Q: A methionine on a target loop sits against both chains of this antibody Fv. The target is a DUF3221 domain-containing protein from Clostridia, possibly a single domain of it.

Target: MGKSSCIVNEAGDGMLNISDMEGNSFTFQTDAAGLQVNDKIFVYYTGNLEDGTAQVLRVEKYVSEV

Starting binder: VH: EVKLVESGGGLVQPGGSLRLACATSGFTYNDALSSWVRQPPGKALEWLGFIQKINKIITTEYSASVKGRFTISRDNSQSSLYLQMNTLRAEDSATYYCARTKGPRFYLFHYWGQGTLVTVSA VL: DIVMTQSPSSLAVSAGEKVTMNCKSSQSLFNEKLEMNALAWYQQKPGQSPKLLIYWASNRLSGVPDRFTGSGSGTDFALTISSVQAEDLAVYYCKQHYDLFTFGGGTKLEIK

Co-folded model of the target and the binder:
């Protein structure tokens, strides 16, 4: 199980493209409803991002502390 | 394995022109940002400019020190980066590096070439 | 333009000693949306190209030894090497990546 802080590069049509904070770019086939370019999100996943086996479990939009 | 190799450096007279190339291999080209950075002998690193292609739109930016004299371009069919340097001055003498990000954001340069030396001397 | 000032410009220490070098920016590097500081550290060994060590002020790149620690926030940042080794002989550059990017002047580390 992995968790990554990410910025949305593109979202829609069942696709989510993100950058992690190191600057890697990843594309997932997952529901991206309600996400917009430049949103900060947390992506929870199984598998491994580097070998392409990662599967998205859920996405959580970042909410700033007050 | 990502590799960057600069070429085209050499000796040139003041006022002259030189074209540097950066050949790249081993990575996805479409969303990474590529940059030229120079280092005069014994001096600090100085950013010169970058080029980035996102959704078929090419964006370039230049530092004030070279804007109007230097032009960054890329070959759409190959992962090749170029620096055209015009109106060269003695203070342009440096080792020139190409550098590249992993993806579209944050200007984090994970990949560097070995540099090519440019000497501007009468 | 964001100006990056590093200090000291050079220092020499014995192997095994702890070293701290500083980087100061002319304006805050804190990205309010990401809640992170846009400051990176690069190492350049003699005759070599720069190498990324630290990103977002305190994150070590994979393969960077634990002895390297980035710290600081806002305008004041530091790179610490807890037990210097001979292979750490290099010039260390900070770089802001808040607005485009700019390098500091470097800190040269020598081993006595």

Numbering runs sequentially along each chain. What surrounds that methionine?

A: Every structure and binding outcome here is computed from models, not measured. Target M21 touches heavy-chain F106 and light-chain M36, Y55 and W56. Beside it, target E22 forms a salt bridge with heavy-chain K102. CDR-H3 and CDR-L1 also reach the target strands carrying I7 and K40. This design is the first running best.

Q: What does heavy-chain L108F do to the interaction?

A: Nothing notable; it is predicted to hold. This CDR-H3 leucine rests against target E22, while phenylalanine only grazes M21 and E22. Heavy-chain H110 loses E22 and light-chain Y55 loses M21, but heavy-chain N55 picks up target V37. The starting design stays.

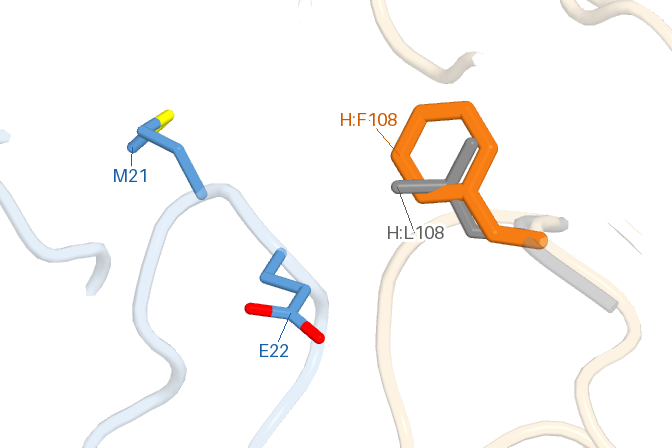
Heavy-chain L108F near target M21 and E22, with the old side chain gray, the new one orange and target residues blue. Throughout, dashed lines are the polar contacts of just the one model drawn; some don't hold up in repeat predictions, and the text doesn't count them.

Q: True or false: heavy-chain F106L with light-chain L61V weakens binding.

A: True, as predicted, and both are dropped. F106 in CDR-H3 covers target I7 and M21, and L61 in CDR-L2 touches target E22. Both replacements are smaller and may leave gaps, but the mutant has no reliable pose to check.

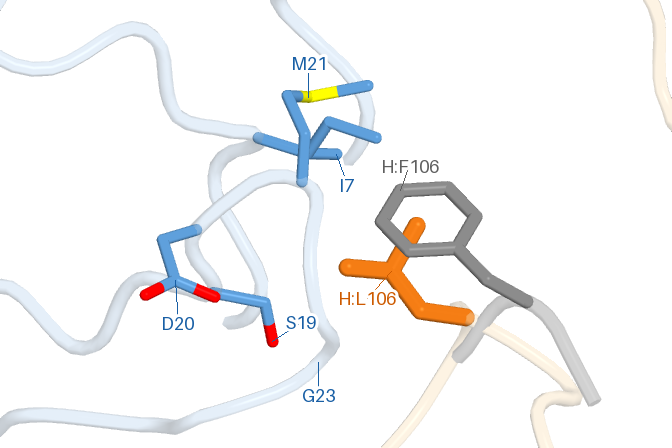
Heavy-chain F106L with target I7, S19, D20, M21 and G23.

Q: With heavy-chain H110Y and light-chain L61I, is the complex more or less stable?

A: Less stable in the prediction, so neither stays. Both original residues touch target E22, and H110 in CDR-H3 hydrogen-bonds to its backbone. A longer ring or a differently branched side chain might fit poorly there, though the mutant's placement is uncertain.

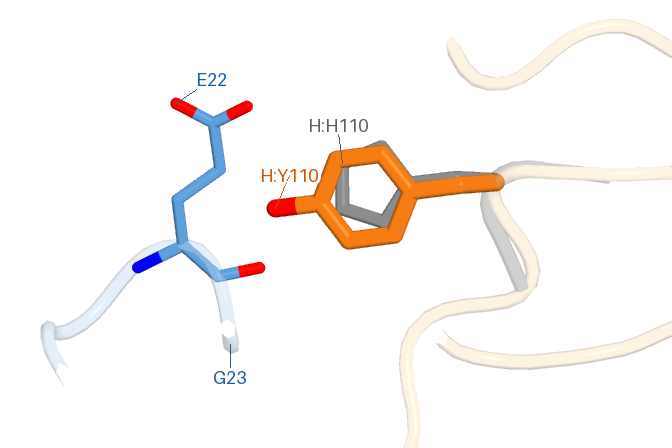
Heavy-chain H110Y, laid onto the earlier design's pose, with target E22 and G23.

Q: How does heavy-chain F106T affect affinity?

A: Predicted affinity decreases, and phenylalanine stays. No dependable pose emerges, but small, polar threonine probably cannot cover target I7 and M21 as the ring does. The earlier leucine mutant is consistent with a need for that ring.

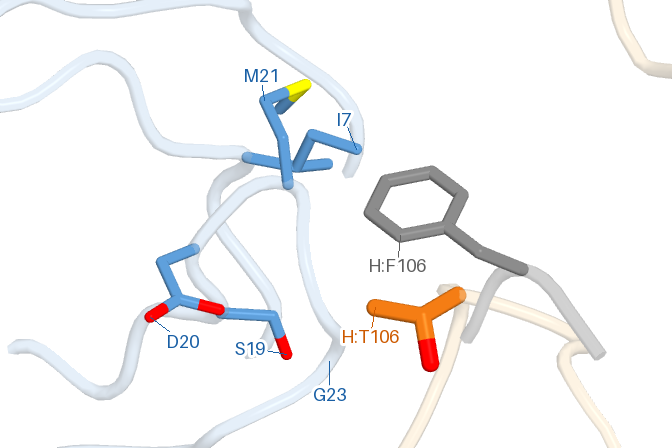
Heavy-chain F106T with target I7, S19, D20, M21 and G23.

Q: Gain, loss or no change from heavy-chain L108N with light-chain K33T?

A: A predicted loss, so both are set aside. L108 lies against target E22, and K33 in CDR-L1 hydrogen-bonds to the backbone of target N38. Short polar replacements may give up both contacts, but the model cannot place this mutant with confidence, and neither change can be singled out.

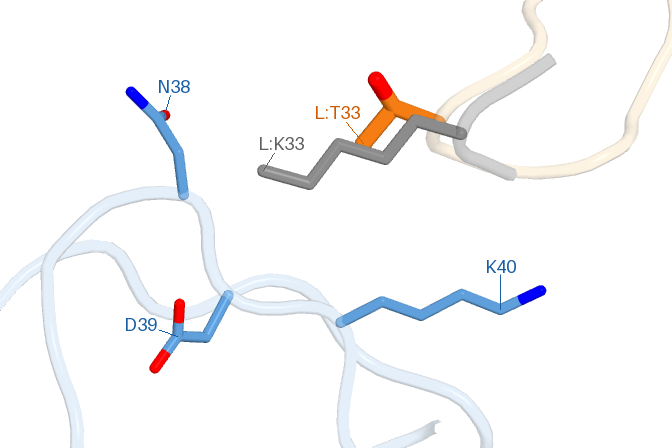
Light-chain K33T, laid onto the earlier design's pose, with target N38, D39 and K40.

Q: What does heavy-chain L108F with light-chain K33F do to the interaction?

A: It tightens the modelled interaction, making this mutant the running best. Light-chain 33 trades its hydrogen bond to target N38 for packing across target S5, C6, K40, I41, F42 and Y62, a strand surface that seems to suit a flat, nonpolar ring. Heavy-chain F108 only brushes target M21, and L108F alone is neutral, so K33F probably drives the gain.

Elsewhere, heavy-chain I54 meets target N9, and heavy-chain N55 meets target E10 and V37. The gain comes even though target E22 loses its salt bridge to heavy-chain K102 and its hydrogen bond to heavy-chain H110.

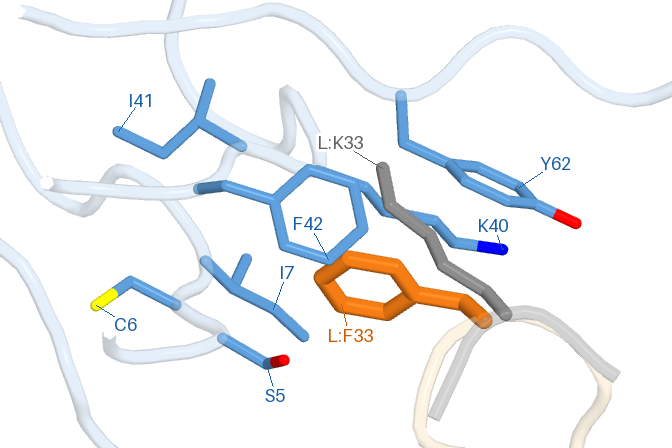
Light-chain K33F, with the old binder laid onto the new pose, beside target S5, C6, I7, K40, I41, F42 and Y62.

Q: True or false: heavy-chain R105N makes a weaker binder.

A: True, it is predicted to be far weaker, and arginine stays. From CDR-H3, R105 lies along target I7 and S19 and hydrogen-bonds to N9, N38 and the backbone of V8. The mutant's pose is unresolved, but asparagine is probably too short to span that network.

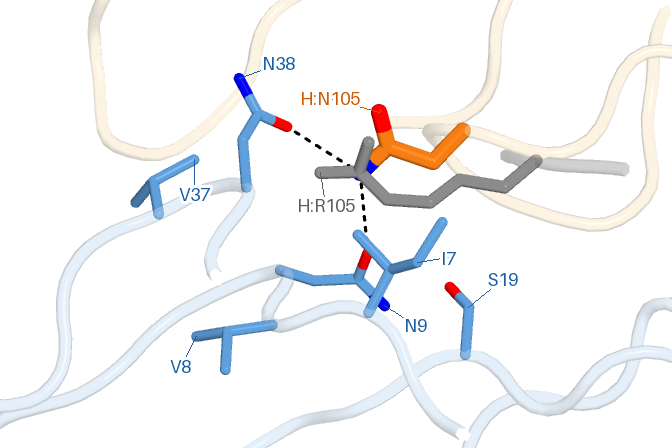
Heavy-chain R105N with target I7, V8, N9, S19, V37 and N38.

Q: Would light-chain F33R/N59Y make the complex more or less stable?

A: Much less stable, by prediction, and the pair is discarded. N59 in CDR-L2 scarcely reaches target E22, whereas F33 covers the patch around target F42. Replacing that ring with a positive charge near target K40 is a plausible cause, but there is no trustworthy pose, and the tyrosine may contribute.

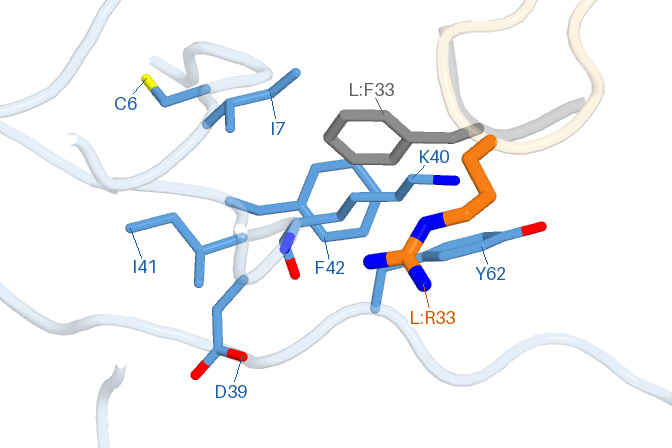
Light-chain F33R, laid onto the earlier design's pose, with target C6, I7, D39, K40, I41, F42 and Y62.

Q: How does heavy-chain N30D with light-chain F33L affect affinity?

A: Computed affinity falls sharply, leaving the running best in place. N30 in CDR-H1 has no consistent contact with the target. Leucine keeps light-chain 33 nonpolar but may lack the ring's breadth, although the mutant's position is too uncertain to tell.

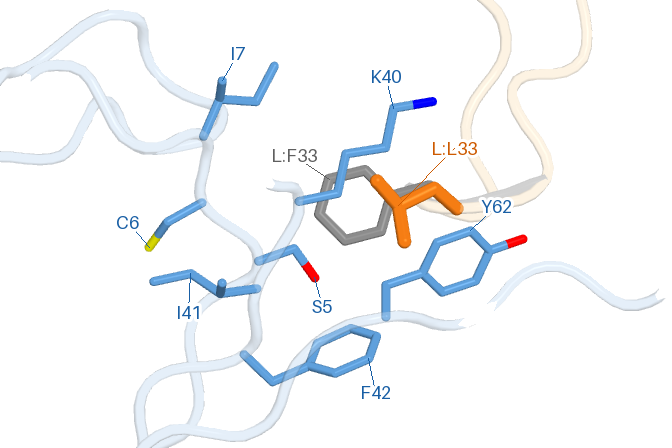
Light-chain F33L, laid onto the earlier design's pose, with target S5, C6, I7, K40, I41, F42 and Y62.

Q: Gain, loss or no change from heavy-chain I54V with light-chain F33L?

A: A large predicted loss, and neither is kept. Valine shortens the CDR-H2 side chain touching target N9, while leucine again removes the light-chain ring. Either could cost packing, and the model settles on no clear arrangement.

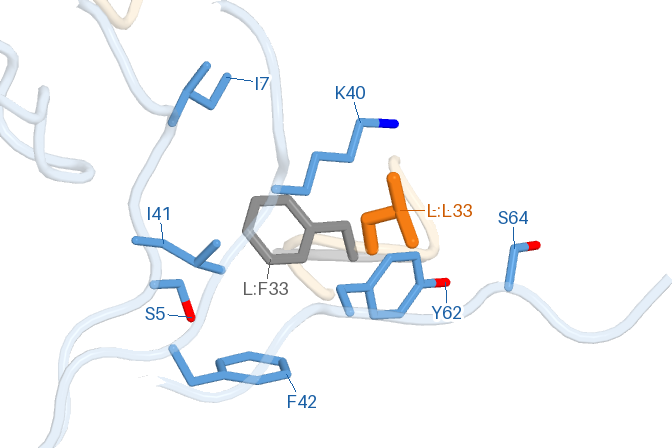
Light-chain F33L, laid onto the earlier design's pose, with target S5, I7, K40, I41, F42, Y62 and S64.

Q: What does heavy-chain N55D with light-chain F33L do to the interaction?

A: It loosens the predicted interaction greatly, so the running best stands. N55 in CDR-H2 touches target E10 and V37, and aspartate could repel that glutamate, though the pose is again unreliable. F33L is never tested alone, but its presence in three sharply worse mutants makes it the likeliest common cause.

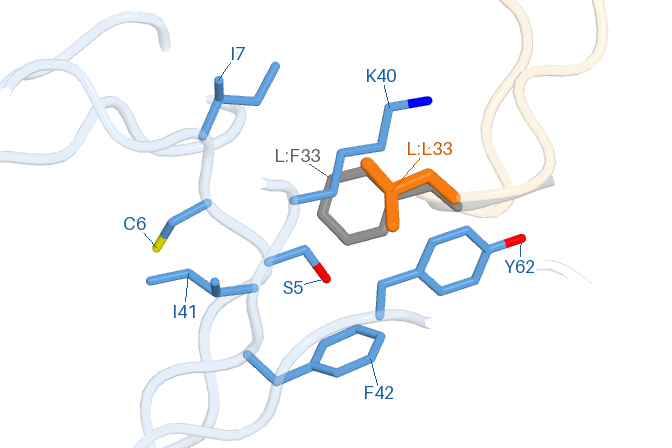
Light-chain F33L, laid onto the earlier design's pose, with target S5, C6, I7, K40, I41, F42 and Y62.

Q: True or false: heavy-chain N55A/I57T weakens binding.

A: False, predicted binding strengthens, and this becomes the running best. Alanine keeps the contact with target E10 and gives up V37. Position 57, also in CDR-H2, has no lasting target contact as either residue. The contacts do not explain the gain, and neither change can take the credit alone.

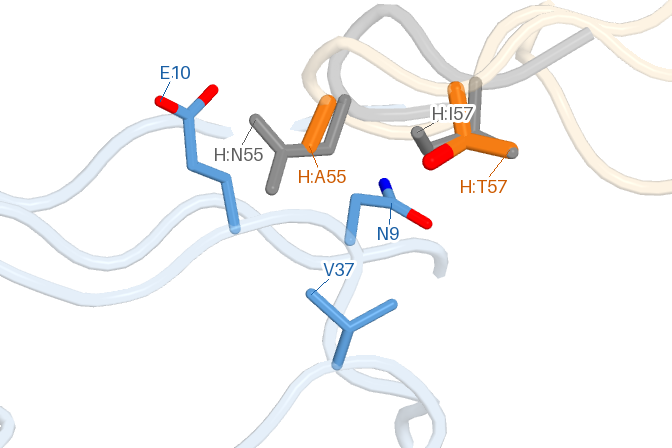
Heavy-chain N55A/I57T with target N9, E10 and V37.

Q: With light-chain L34F, is the complex more or less stable?

A: More stable in the model, and the change joins the running best. By this stage the CDR-L1 leucine touches only target M21. Phenylalanine keeps that contact and extends to target S5 and I7, so the larger ring appears to bridge the methionine loop and the neighbouring strand.

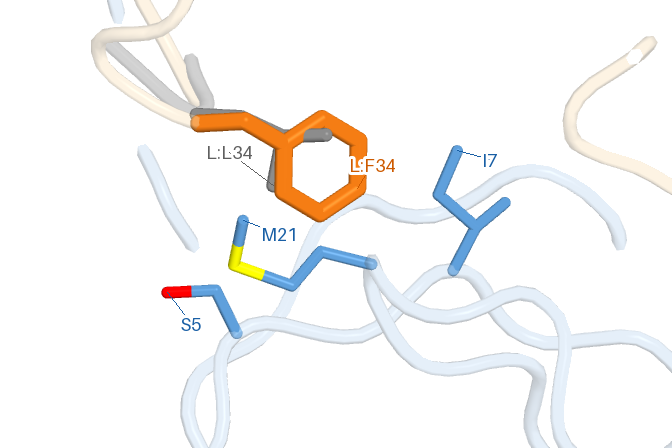
Light-chain L34F with target S5, I7 and M21.

Q: How does light-chain F33Y/F34L affect affinity?

A: Predicted affinity drops steeply, so both phenylalanines stay. Y33 hydrogen-bonds to the backbone of target N38 and, through its own backbone, to K40, but of the ring's former packing only K40 remains. L34 touches just target I7.

Heavy-chain K102 regains its salt bridge to target E22, while heavy-chain I54 loses N9, light-chain M36 loses M21, and light-chain Y55 loses its hydrogen bond to E22. The hydroxyl may pull the ring off its patch, but the return to leucine probably costs something too.

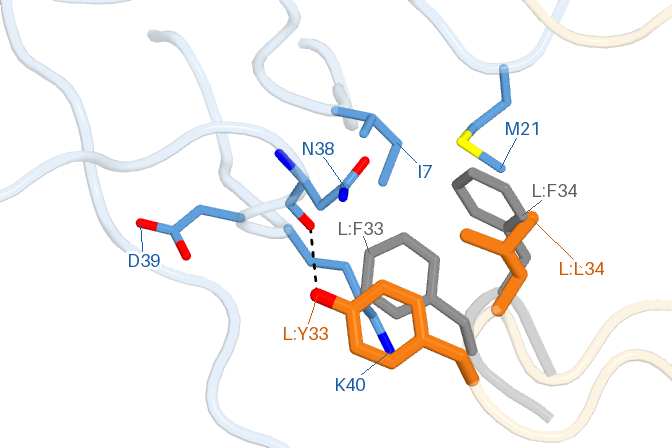
Light-chain F33Y/F34L, with the old binder laid onto the new pose, beside target I7, M21, N38, D39 and K40.

Q: Gain, loss or no change from heavy-chain I54Y/R105Q?

A: A predicted loss, and neither carries forward. Y54 leaves target N9 for V37 and N38, hydrogen-bonding to the latter. Q105 still lies against target I7 and S19 but lacks arginine's hydrogen bonds to V8, N9 and N38. Those missing bonds are the likely cost, in keeping with R105N, though the two changes are not separated.

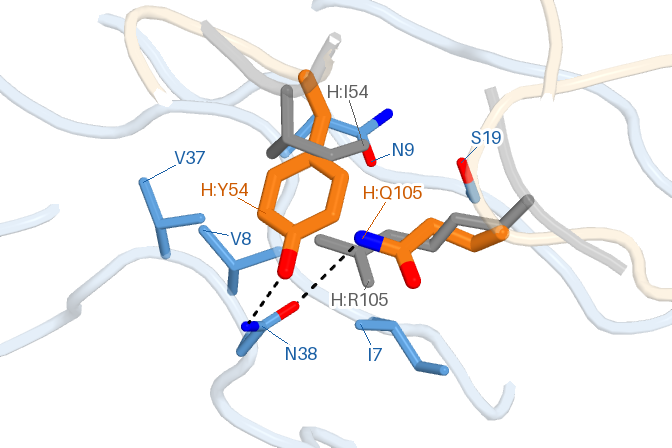
Heavy-chain I54Y/R105Q with target I7, V8, N9, S19, V37 and N38.

Q: Which design is best overall?

A: The one with heavy-chain N55A/I57T/L108F and light-chain K33F/L34F. It is predicted to bind far better than the start, and its interface is modelled with confidence.

Final binder: VH: EVKLVESGGGLVQPGGSLRLACATSGFTYNDALSSWVRQPPGKALEWLGFIQKIAKTITTEYSASVKGRFTISRDNSQSSLYLQMNTLRAEDSATYYCARTKGPRFYFFHYWGQGTLVTVSA VL: DIVMTQSPSSLAVSAGEKVTMNCKSSQSLFNEFFEMNALAWYQQKPGQSPKLLIYWASNRLSGVPDRFTGSGSGTDFALTISSVQAEDLAVYYCKQHYDLFTFGGGTKLEIK

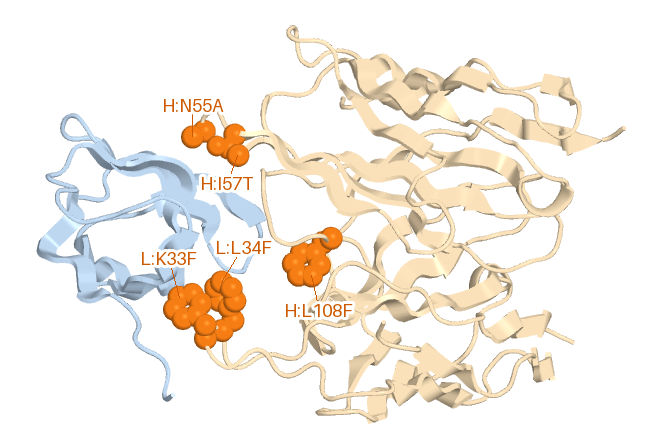
The whole final complex, with the target pale blue, the binder pale orange and side chains that differ from the start as orange spheres.

Q: What does this target want from a binder?

A: The predictions favor two phenylalanines in CDR-L1: light-chain F33 on the surface around target C6, I41, F42 and Y62, and F34 across target S5, I7 and M21. They also favor arginine at heavy-chain 105, long enough to hydrogen-bond to target V8, N9 and N38.

Around these, light-chain M36 and W56 hold target M21, light-chain Y55 and heavy-chain K102 hydrogen-bond to target E22, and heavy-chain I54 touches target N9. Heavy-chain 108 tolerates leucine or phenylalanine, and the salt bridge to target E22 appears dispensable.

The predictions argue against shortening heavy-chain R105, or shrinking heavy-chain F106, although that ring is not among the final design's main contacts. They also discourage leucine, arginine or tyrosine at light-chain 33, though each appears only alongside another change. On that patch, broad nonpolar packing seems worth more than extra hydrogen bonds.